Student: The target is a bacterial protein containing the C-terminal domain of sporulation initiation factor Spo0A.

Its sequence: MRFLHACDKLGKKGRNNKEATMIIVKDRKNIELEWQVTEILHEFGVPAHLKGYGYIREAIMMLVEDMEIAHSITKVLYYDIAKKHGTTVSKVERSIRNAVEVSWARGNIEAFEKYFGYSIAGGRRKPCNSEYMVQIADRIRLNSMAC

The starting minibinder, 66 residues long: EESEAELEELFASDDQDDQIDAYISRKDEIQREYRRSGGRDPRAARRARRRLRRLKDAALRALGLA

Predicted structure:
């Protein structure tokens, strides 16, 4: 809404419509991504009232936008989330780890096999934080490319 | 084996991350105890599964998920 209002204030035909369209498309893509991630977290049984729920959703969205972050989870991903939320990297890691643990304990086997492959799901071993988040982000990126 | 009162006390904290840490720690203890048994005794396996199920159910209740 705010971006659309700012574009309308510029008042130029054509260019302003194209810029407004690009802003609307970007906002829709972010909203769609957040919906996709939220649905997957729901499938995985991540409780929405845990601190780690919000952190995981943000982390997955960041990884979808830039998978190179996967090489620097602690130094980039957790740091940025901790800074945004006024907390520490270790508390972010802890809350994400705990949310992953609860998700695995509640276990939707079909969802885990869909995203982690048969060998991991067949072993029933809990993934580490990076495996959990990167696998989900990678699947979202692949689905986007199939269009 | 753990009483229901002991399980409730284990998860008494108001901090959900503390509750989940307690779950993880106790789960690891139970699994270590079973692995020390060598995994050959079917009764030890059933006892470990029952303890893990009761622990999980208590943790989920404390988190408001059961």
């Amino acid at each position: 809404m705010r971006f659309l209002h700012a574009c309308d204030k510029l008042g130029k035909k054509g260019r302003n419509n194209k810029e407004a369209t690009m802003i609307i498309v970007k906002d829709r893509k972010n909203i769609e991504l957040e919906w996709q991630v939220t649905e997957i977290l729901h499938e995985f049984g991540v409780p929405a009232h845990l601190k780690g729920y919000g952190y995981i959703r943000e982390a997955i969205m960041m990884l979808v936008e830039d998978m190179e972050i996967a090489h620097s989870i602690t130094k980039v991903l957790y740091y940025d989330i901790a800074k945004k939320h006024g907390t520490t990297v270790s508390k972010v890691e802890r809350s994400i780890r705990n949310a992953v643990e609860v998700s695995w304990a509640r276990g939707n086997i079909e969802a885990f096999e869909k995203y982690f492959g048969y060998s991991i799901a067949g072993g029933r071993r809990k993934p580490c934080n990076s495996e959990y988040m990167v696998q989900i982000a990678d699947r979202i990126r692949l689905n986007s490319m199939a269009c | 084996e753990e009483s229901e009162a002991e399980l409730e006390e284990l998860f008494a904290s108001d901090d959900q991350d503390d509750q989940i840490d307690a779950y993880i720690s106790r789960k690891d203890e139970i699994q270590r105890e079973y692995r020390r048994s060598g995994g050959r005794d079917p009764r030890a396996a059933r006892r470990a599964r029952r303890r893990l199920r009761r622990l999980k159910d208590a943790a989920l209740r404390a988190l408001g998920l059961a």

What is the site like?

Tutor: It is mainly a helical surface bearing target R94, S95, R97, N98, E101, V102, A105 and R106, beside loop residues P47, H49 and L50. The binder meets it with its second and third helices and its tail. All structures and effects here come from computation, not experiment.

Student: Does L63Y strengthen or weaken the complex?

Tutor: It is predicted to weaken it. Binder L63, in helix 3, makes a backbone hydrogen bond to target H49. With tyrosine there is no reliable pose, perhaps because the ring is too bulky for this spot. The starting design remains our reference, the best so far.

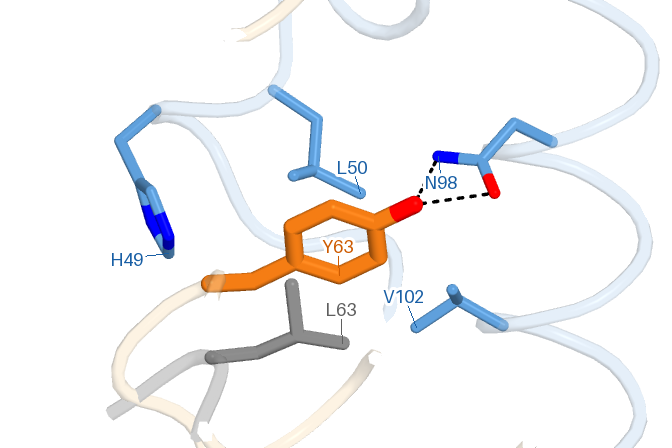
L63Y near target H49, L50, N98 and V102, with the old side chain gray, the new one orange and target residues blue. Dashes in these pictures mark polar contacts in a single prediction; the text follows the consensus of the predictions, so the two can differ.

Student: Should I be worried or hopeful about D15F with D18Q?

Tutor: Worried, as predicted binding worsens. Binder D15, in a loop, only grazes target R94, while D18 in helix 2 forms a salt bridge with it. Removing both negative charges may cost that attraction, but the pose is uncertain and the mutations cannot be judged separately.

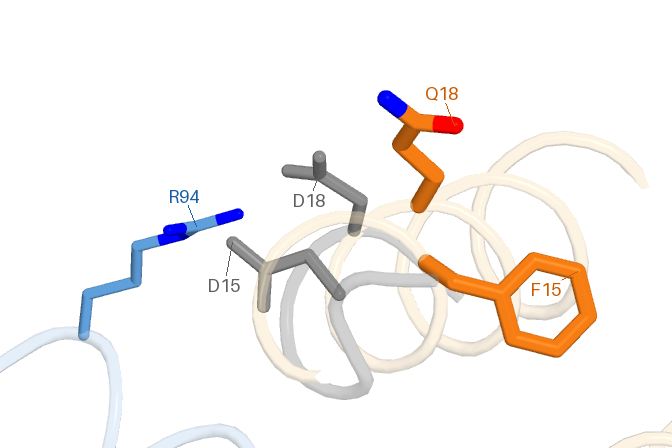
D15F and D18Q laid onto the earlier pose, with target R94.

Student: Do I20V and A66L together weaken or strengthen binding?

Tutor: They strengthen it greatly in the prediction, and this design becomes the reference. In helix 2, binder I20 lies against target L50, N98, E101 and V102; the smaller valine keeps all but L50. Position 66, at the tail's end, has no lasting contact before or after. Valine may fit more comfortably, but neither mutation can take the credit alone.

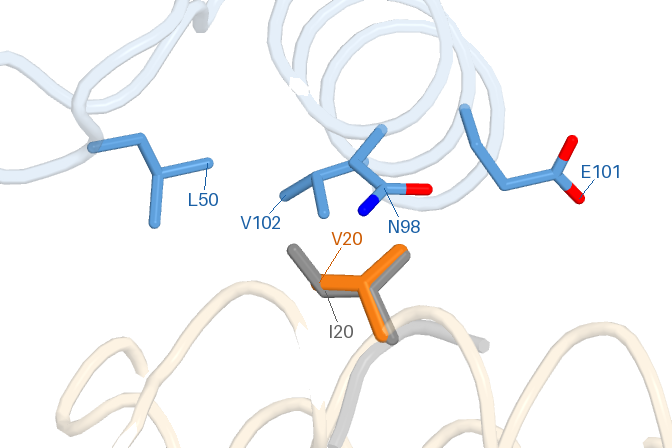
I20V with target L50, N98, E101 and V102.

Student: Is D18F likely to make the binder stickier?

Tutor: No, likely far less sticky. The salt bridge to target R94 disappears, the phenylalanine finds no stable partner, and the modelled pose changes. An uncharged ring cannot reproduce aspartate's pairing with arginine.

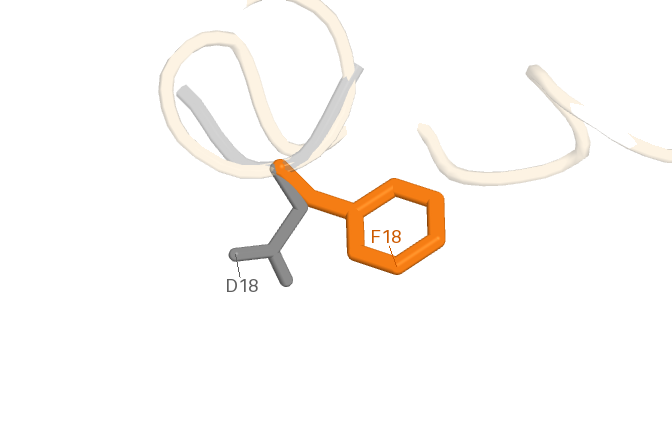
D18F, with the old binder laid onto the new pose.

Student: Which better describes the D17Y design, stronger than the reference or weaker?

Tutor: Much weaker, by prediction. Binder D17, in helix 2, nestles against target S95 and hydrogen-bonds to S95 and N98, with a backbone bond to N98 as well. Tyrosine gives no dependable pose and probably cannot reproduce these close polar contacts.

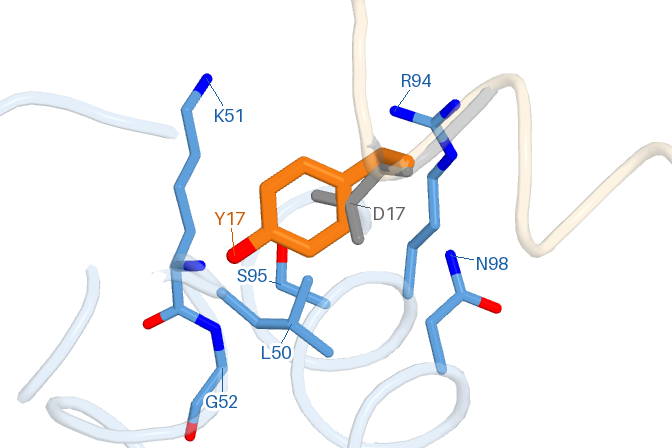
D17Y laid onto the earlier pose, with target L50, K51, G52, R94, S95 and N98.

Student: Does L63F make the complex stronger or weaker?

Tutor: The computed complex is far weaker, and its arrangement is uncertain. In this reference, binder L63 touches target V102 besides bonding to H49. Phenylalanine lacks tyrosine's hydroxyl yet also loses, suggesting that the ring itself is the trouble.

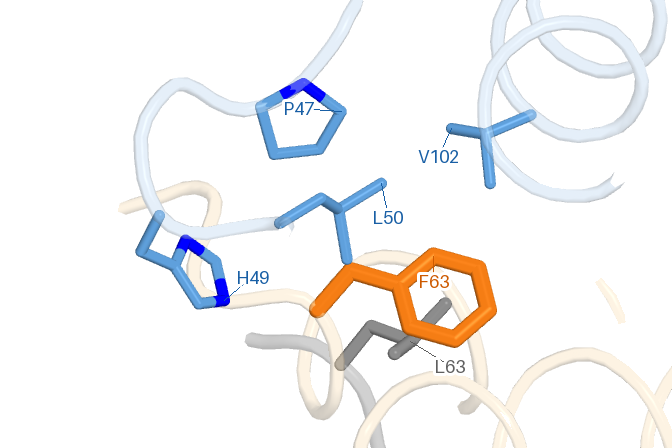
L63F with target P47, H49, L50 and V102.

Student: Is V20S with L65I cause for worry or hope?

Tutor: Worry, since binding is predicted to fall sharply, with no clear pose. Binder V20 rests on target N98, E101 and V102, and L65 in the tail on P47, H49 and R106. Serine gives up nonpolar surface, while isoleucine branches closer to the backbone than leucine. Either could spoil the fit.

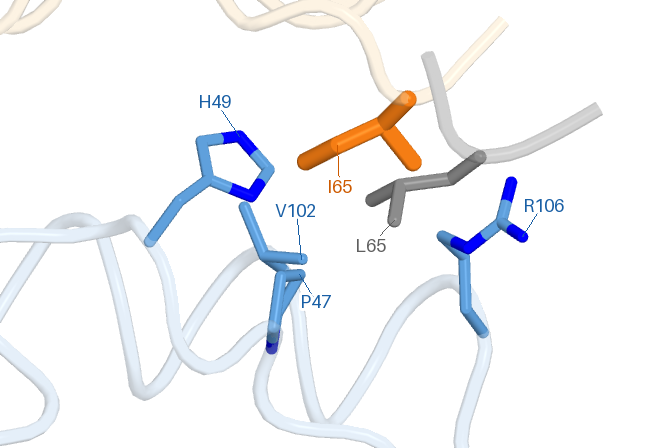
L65I with target P47, H49, V102 and R106.

Student: Do V20T and D21E weaken or strengthen binding?

Tutor: They are expected to weaken it greatly, leaving the pose in doubt. Binder D21, in helix 2, forms salt bridges with target R94 and R97 and a hydrogen bond with N98. Glutamate keeps the charge but reaches farther, and threonine puts a hydroxyl into valine's contact with V102 and its neighbours. Length, polarity or both may matter.

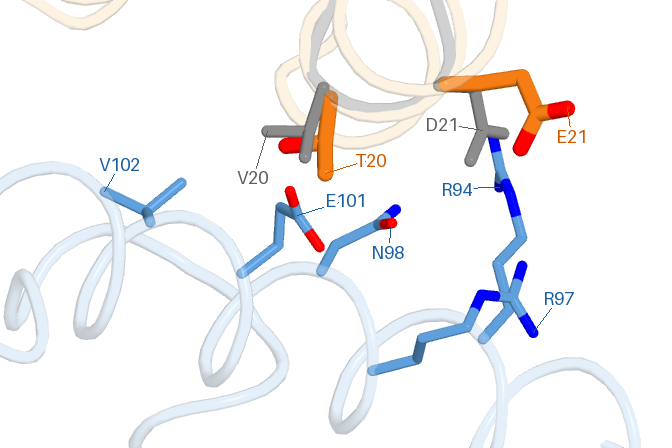
V20T and D21E laid onto the earlier pose, with target R94, R97, N98, E101 and V102.

Student: Is S25A likely to make the binder stickier?

Tutor: Yes, likely stickier, and the reference now includes it. Neither residue at this helix 2 position holds a contact with the target, so contacts do not explain the gain. Alanine favors helices more than serine does and may steady this one.

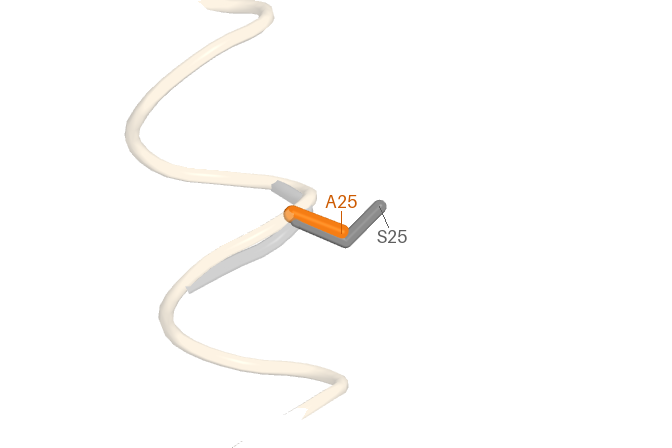
A close-up of S25A.

Student: Is the D18N design a stronger binder than the reference, or a weaker one?

Tutor: A far weaker one in the model. Asparagine is nearly aspartate's shape but has no charge. It loses the salt bridge to target R94, gains no lasting contact, and the binder sits differently. That points to charge as the need here.

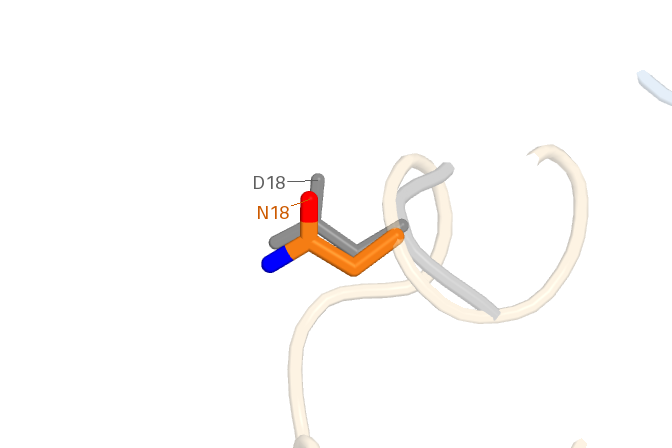
D18N, with the old binder laid onto the new pose.

Student: Does D18S strengthen or weaken the complex?

Tutor: It weakens the predicted complex greatly. Again the link to target R94 goes, nothing replaces it at this position, and the pose shifts. Being small and polar appears insufficient.

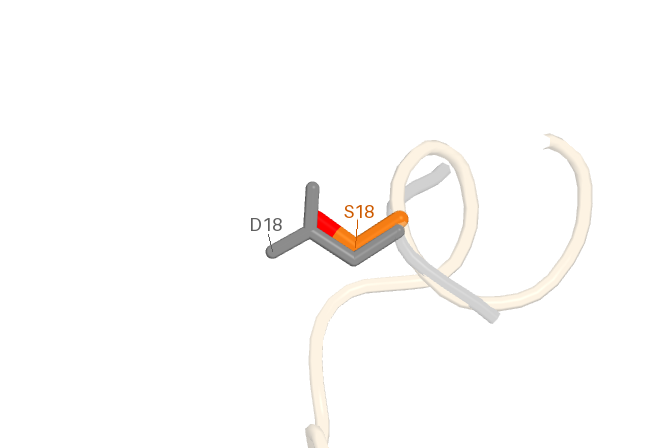
D18S, with the old binder laid onto the new pose.

Student: Should D18N with K27H worry or encourage me?

Tutor: It should worry you: computed binding drops steeply, and no trustworthy pose emerges. Binder K27, in helix 2, pairs with target E101, and histidine is shorter and mostly neutral. But D18N already does badly alone, losing its bridge to R94, so the cost of K27H is unknown.

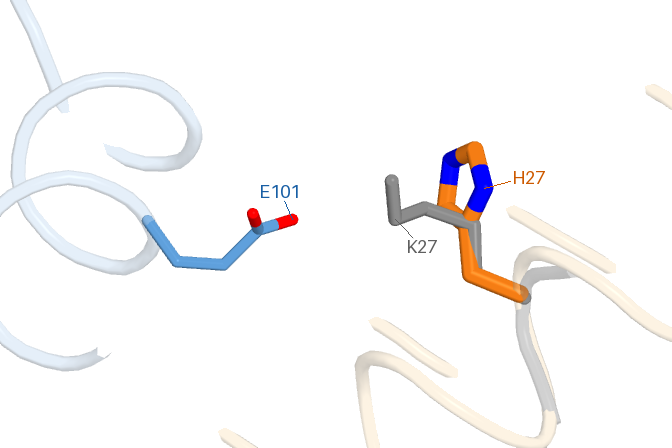
K27H laid onto the earlier pose, with target E101.

Student: Do R35D and L60D weaken or strengthen binding?

Tutor: They weaken it greatly, according to the prediction. Binder position 35, in helix 2, has no regular target contact either way. L60 in helix 3 leans on target R106, and aspartate loses that contact despite its complementary charge. Binder V20 and Y23 also leave target E101, and K56 leaves A105. New contacts, binder Q16 with the target's H49 backbone and binder D17 with R94, do not compensate. Leucine may suit arginine's nonpolar stem, though R35D could share the blame.

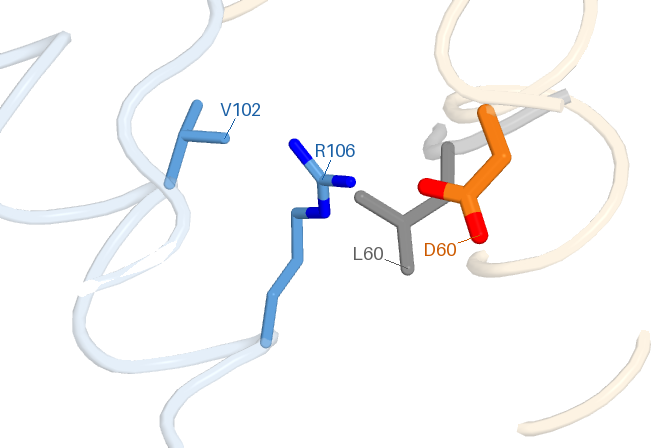
L60D with target V102 and R106.

Student: Are D17G and D18Q likely to make the binder stickier?

Tutor: No, likely much less sticky, with no settled pose. Glycine has no side chain to offer target S95 and N98 and can loosen a helix, while glutamine has no charge for R94. Both may contribute.

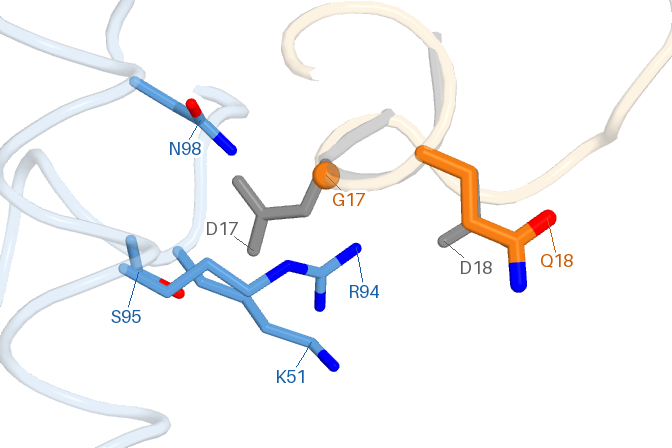
D17G and D18Q laid onto the earlier pose, with target K51, R94, S95 and N98.

Student: Which describes the D21T design, stronger than the reference or weaker?

Tutor: Far weaker, as modelled, and its placement is unreliable. Threonine cannot make aspartate's salt bridges to target R94 and R97. This mutation comes alone, so it suggests that binder D21 matters in its own right.

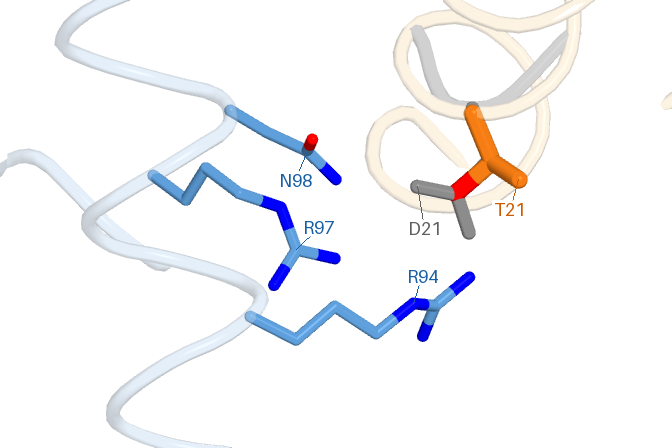
D21T laid onto the earlier pose, with target R94, R97 and N98.

Student: Do D17Y and I24K strengthen or weaken the complex?

Tutor: They are predicted to weaken it severely, with no convincing pose. Binder I24, in helix 2, lies against target E101, which lysine could in principle pair with. It does not rescue D17Y, which already fares badly in place of the aspartate that bonds to S95 and N98. I24K alone remains an open question.

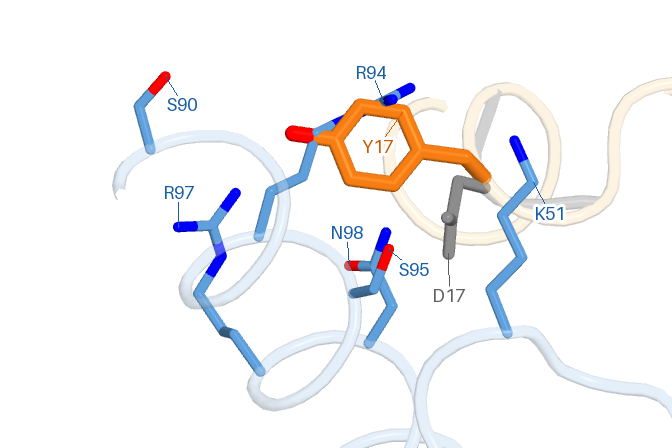
D17Y laid onto the earlier pose, with target K51, S90, R94, S95, R97 and N98.

Student: Should I feel worried or hopeful about K56I?

Tutor: Worried, because expected binding is far worse. Binder K56, in helix 3, rests on target A105. In the altered pose, isoleucine instead touches the target's D27, R28 and I31, outside the original site. The added hydrophobic surface may favor this other placement.

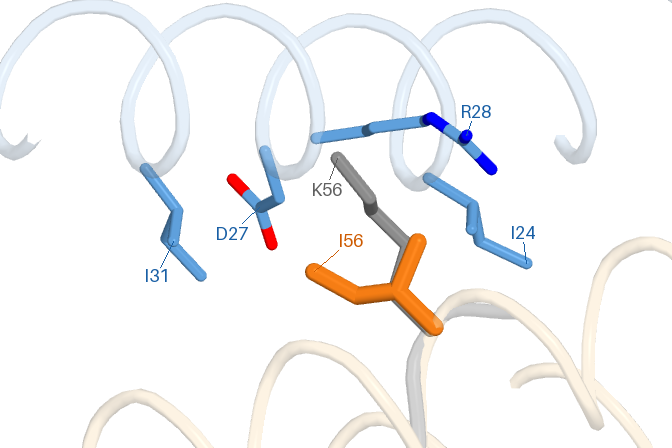
K56I, with the old binder laid onto the new pose, near target I24, D27, R28 and I31.

Student: Do D17L and D21N weaken or strengthen binding?

Tutor: They greatly weaken predicted binding and leave the pose unresolved. Leucine's side chain cannot hydrogen-bond to target S95 or N98, and asparagine lacks the charge for R94 and R97. Their separate costs are unknown, but both remove aspartates from the same polar patch.

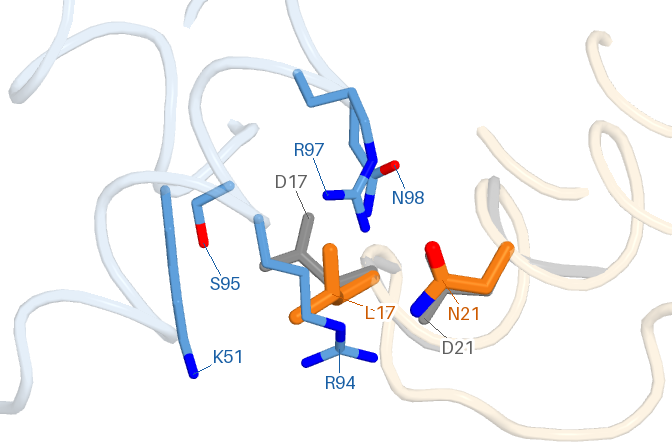
D17L and D21N laid onto the earlier pose, with target K51, R94, S95, R97 and N98.

Student: Is A59M likely to make the binder stickier?

Tutor: Yes, likely stickier, so it joins the reference. Binder A59, in helix 3, has no consistent target contact, whereas methionine reaches target V102. Binder L63 also regains its contact with V102, absent in the preceding reference. The flexible, nonpolar side chain plausibly fills spare room there.

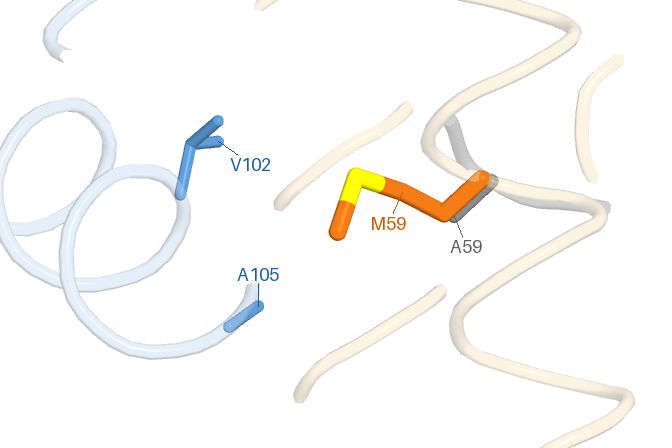
A59M with target V102 and A105.

Student: Which design is best overall?

Tutor: The one carrying I20V, S25A, A59M and A66L. It is predicted to bind far better than the start, with a confidently modelled interface.

Its sequence: EESEAELEELFASDDQDDQVDAYIARKDEIQREYRRSGGRDPRAARRARRRLRRLKDAMLRALGLL

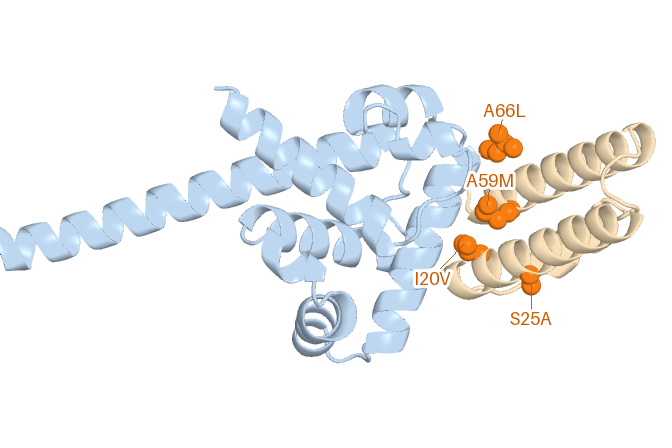
The whole final complex, with the target pale blue, the binder pale orange and side chains that differ from the start as orange spheres.

Student: So what does this target want from a binder?

Tutor: The predictions favor three aspartates on binder helix 2: D17 for target S95 and N98, D18 for R94, and D21 for R94, R97 and N98. Every design that replaces one does worse. They also favor nonpolar contact around target V102, from a compact V20, a flexible M59 and L63, with helix-friendly alanine at binder position 25.

The best design keeps binder Y23, I24 and K27 against target E101, Q16 against H49 and L50, L60 against R106, and L65 against P47, H49 and R106, though none of these is tested alone. On the binder, the predictions advise against neutralizing the aspartates, placing aromatic rings at 63 or swapping K56 for isoleucine. Less certainly, since those mutations come in pairs, they discourage polar side chains at 20 and 60.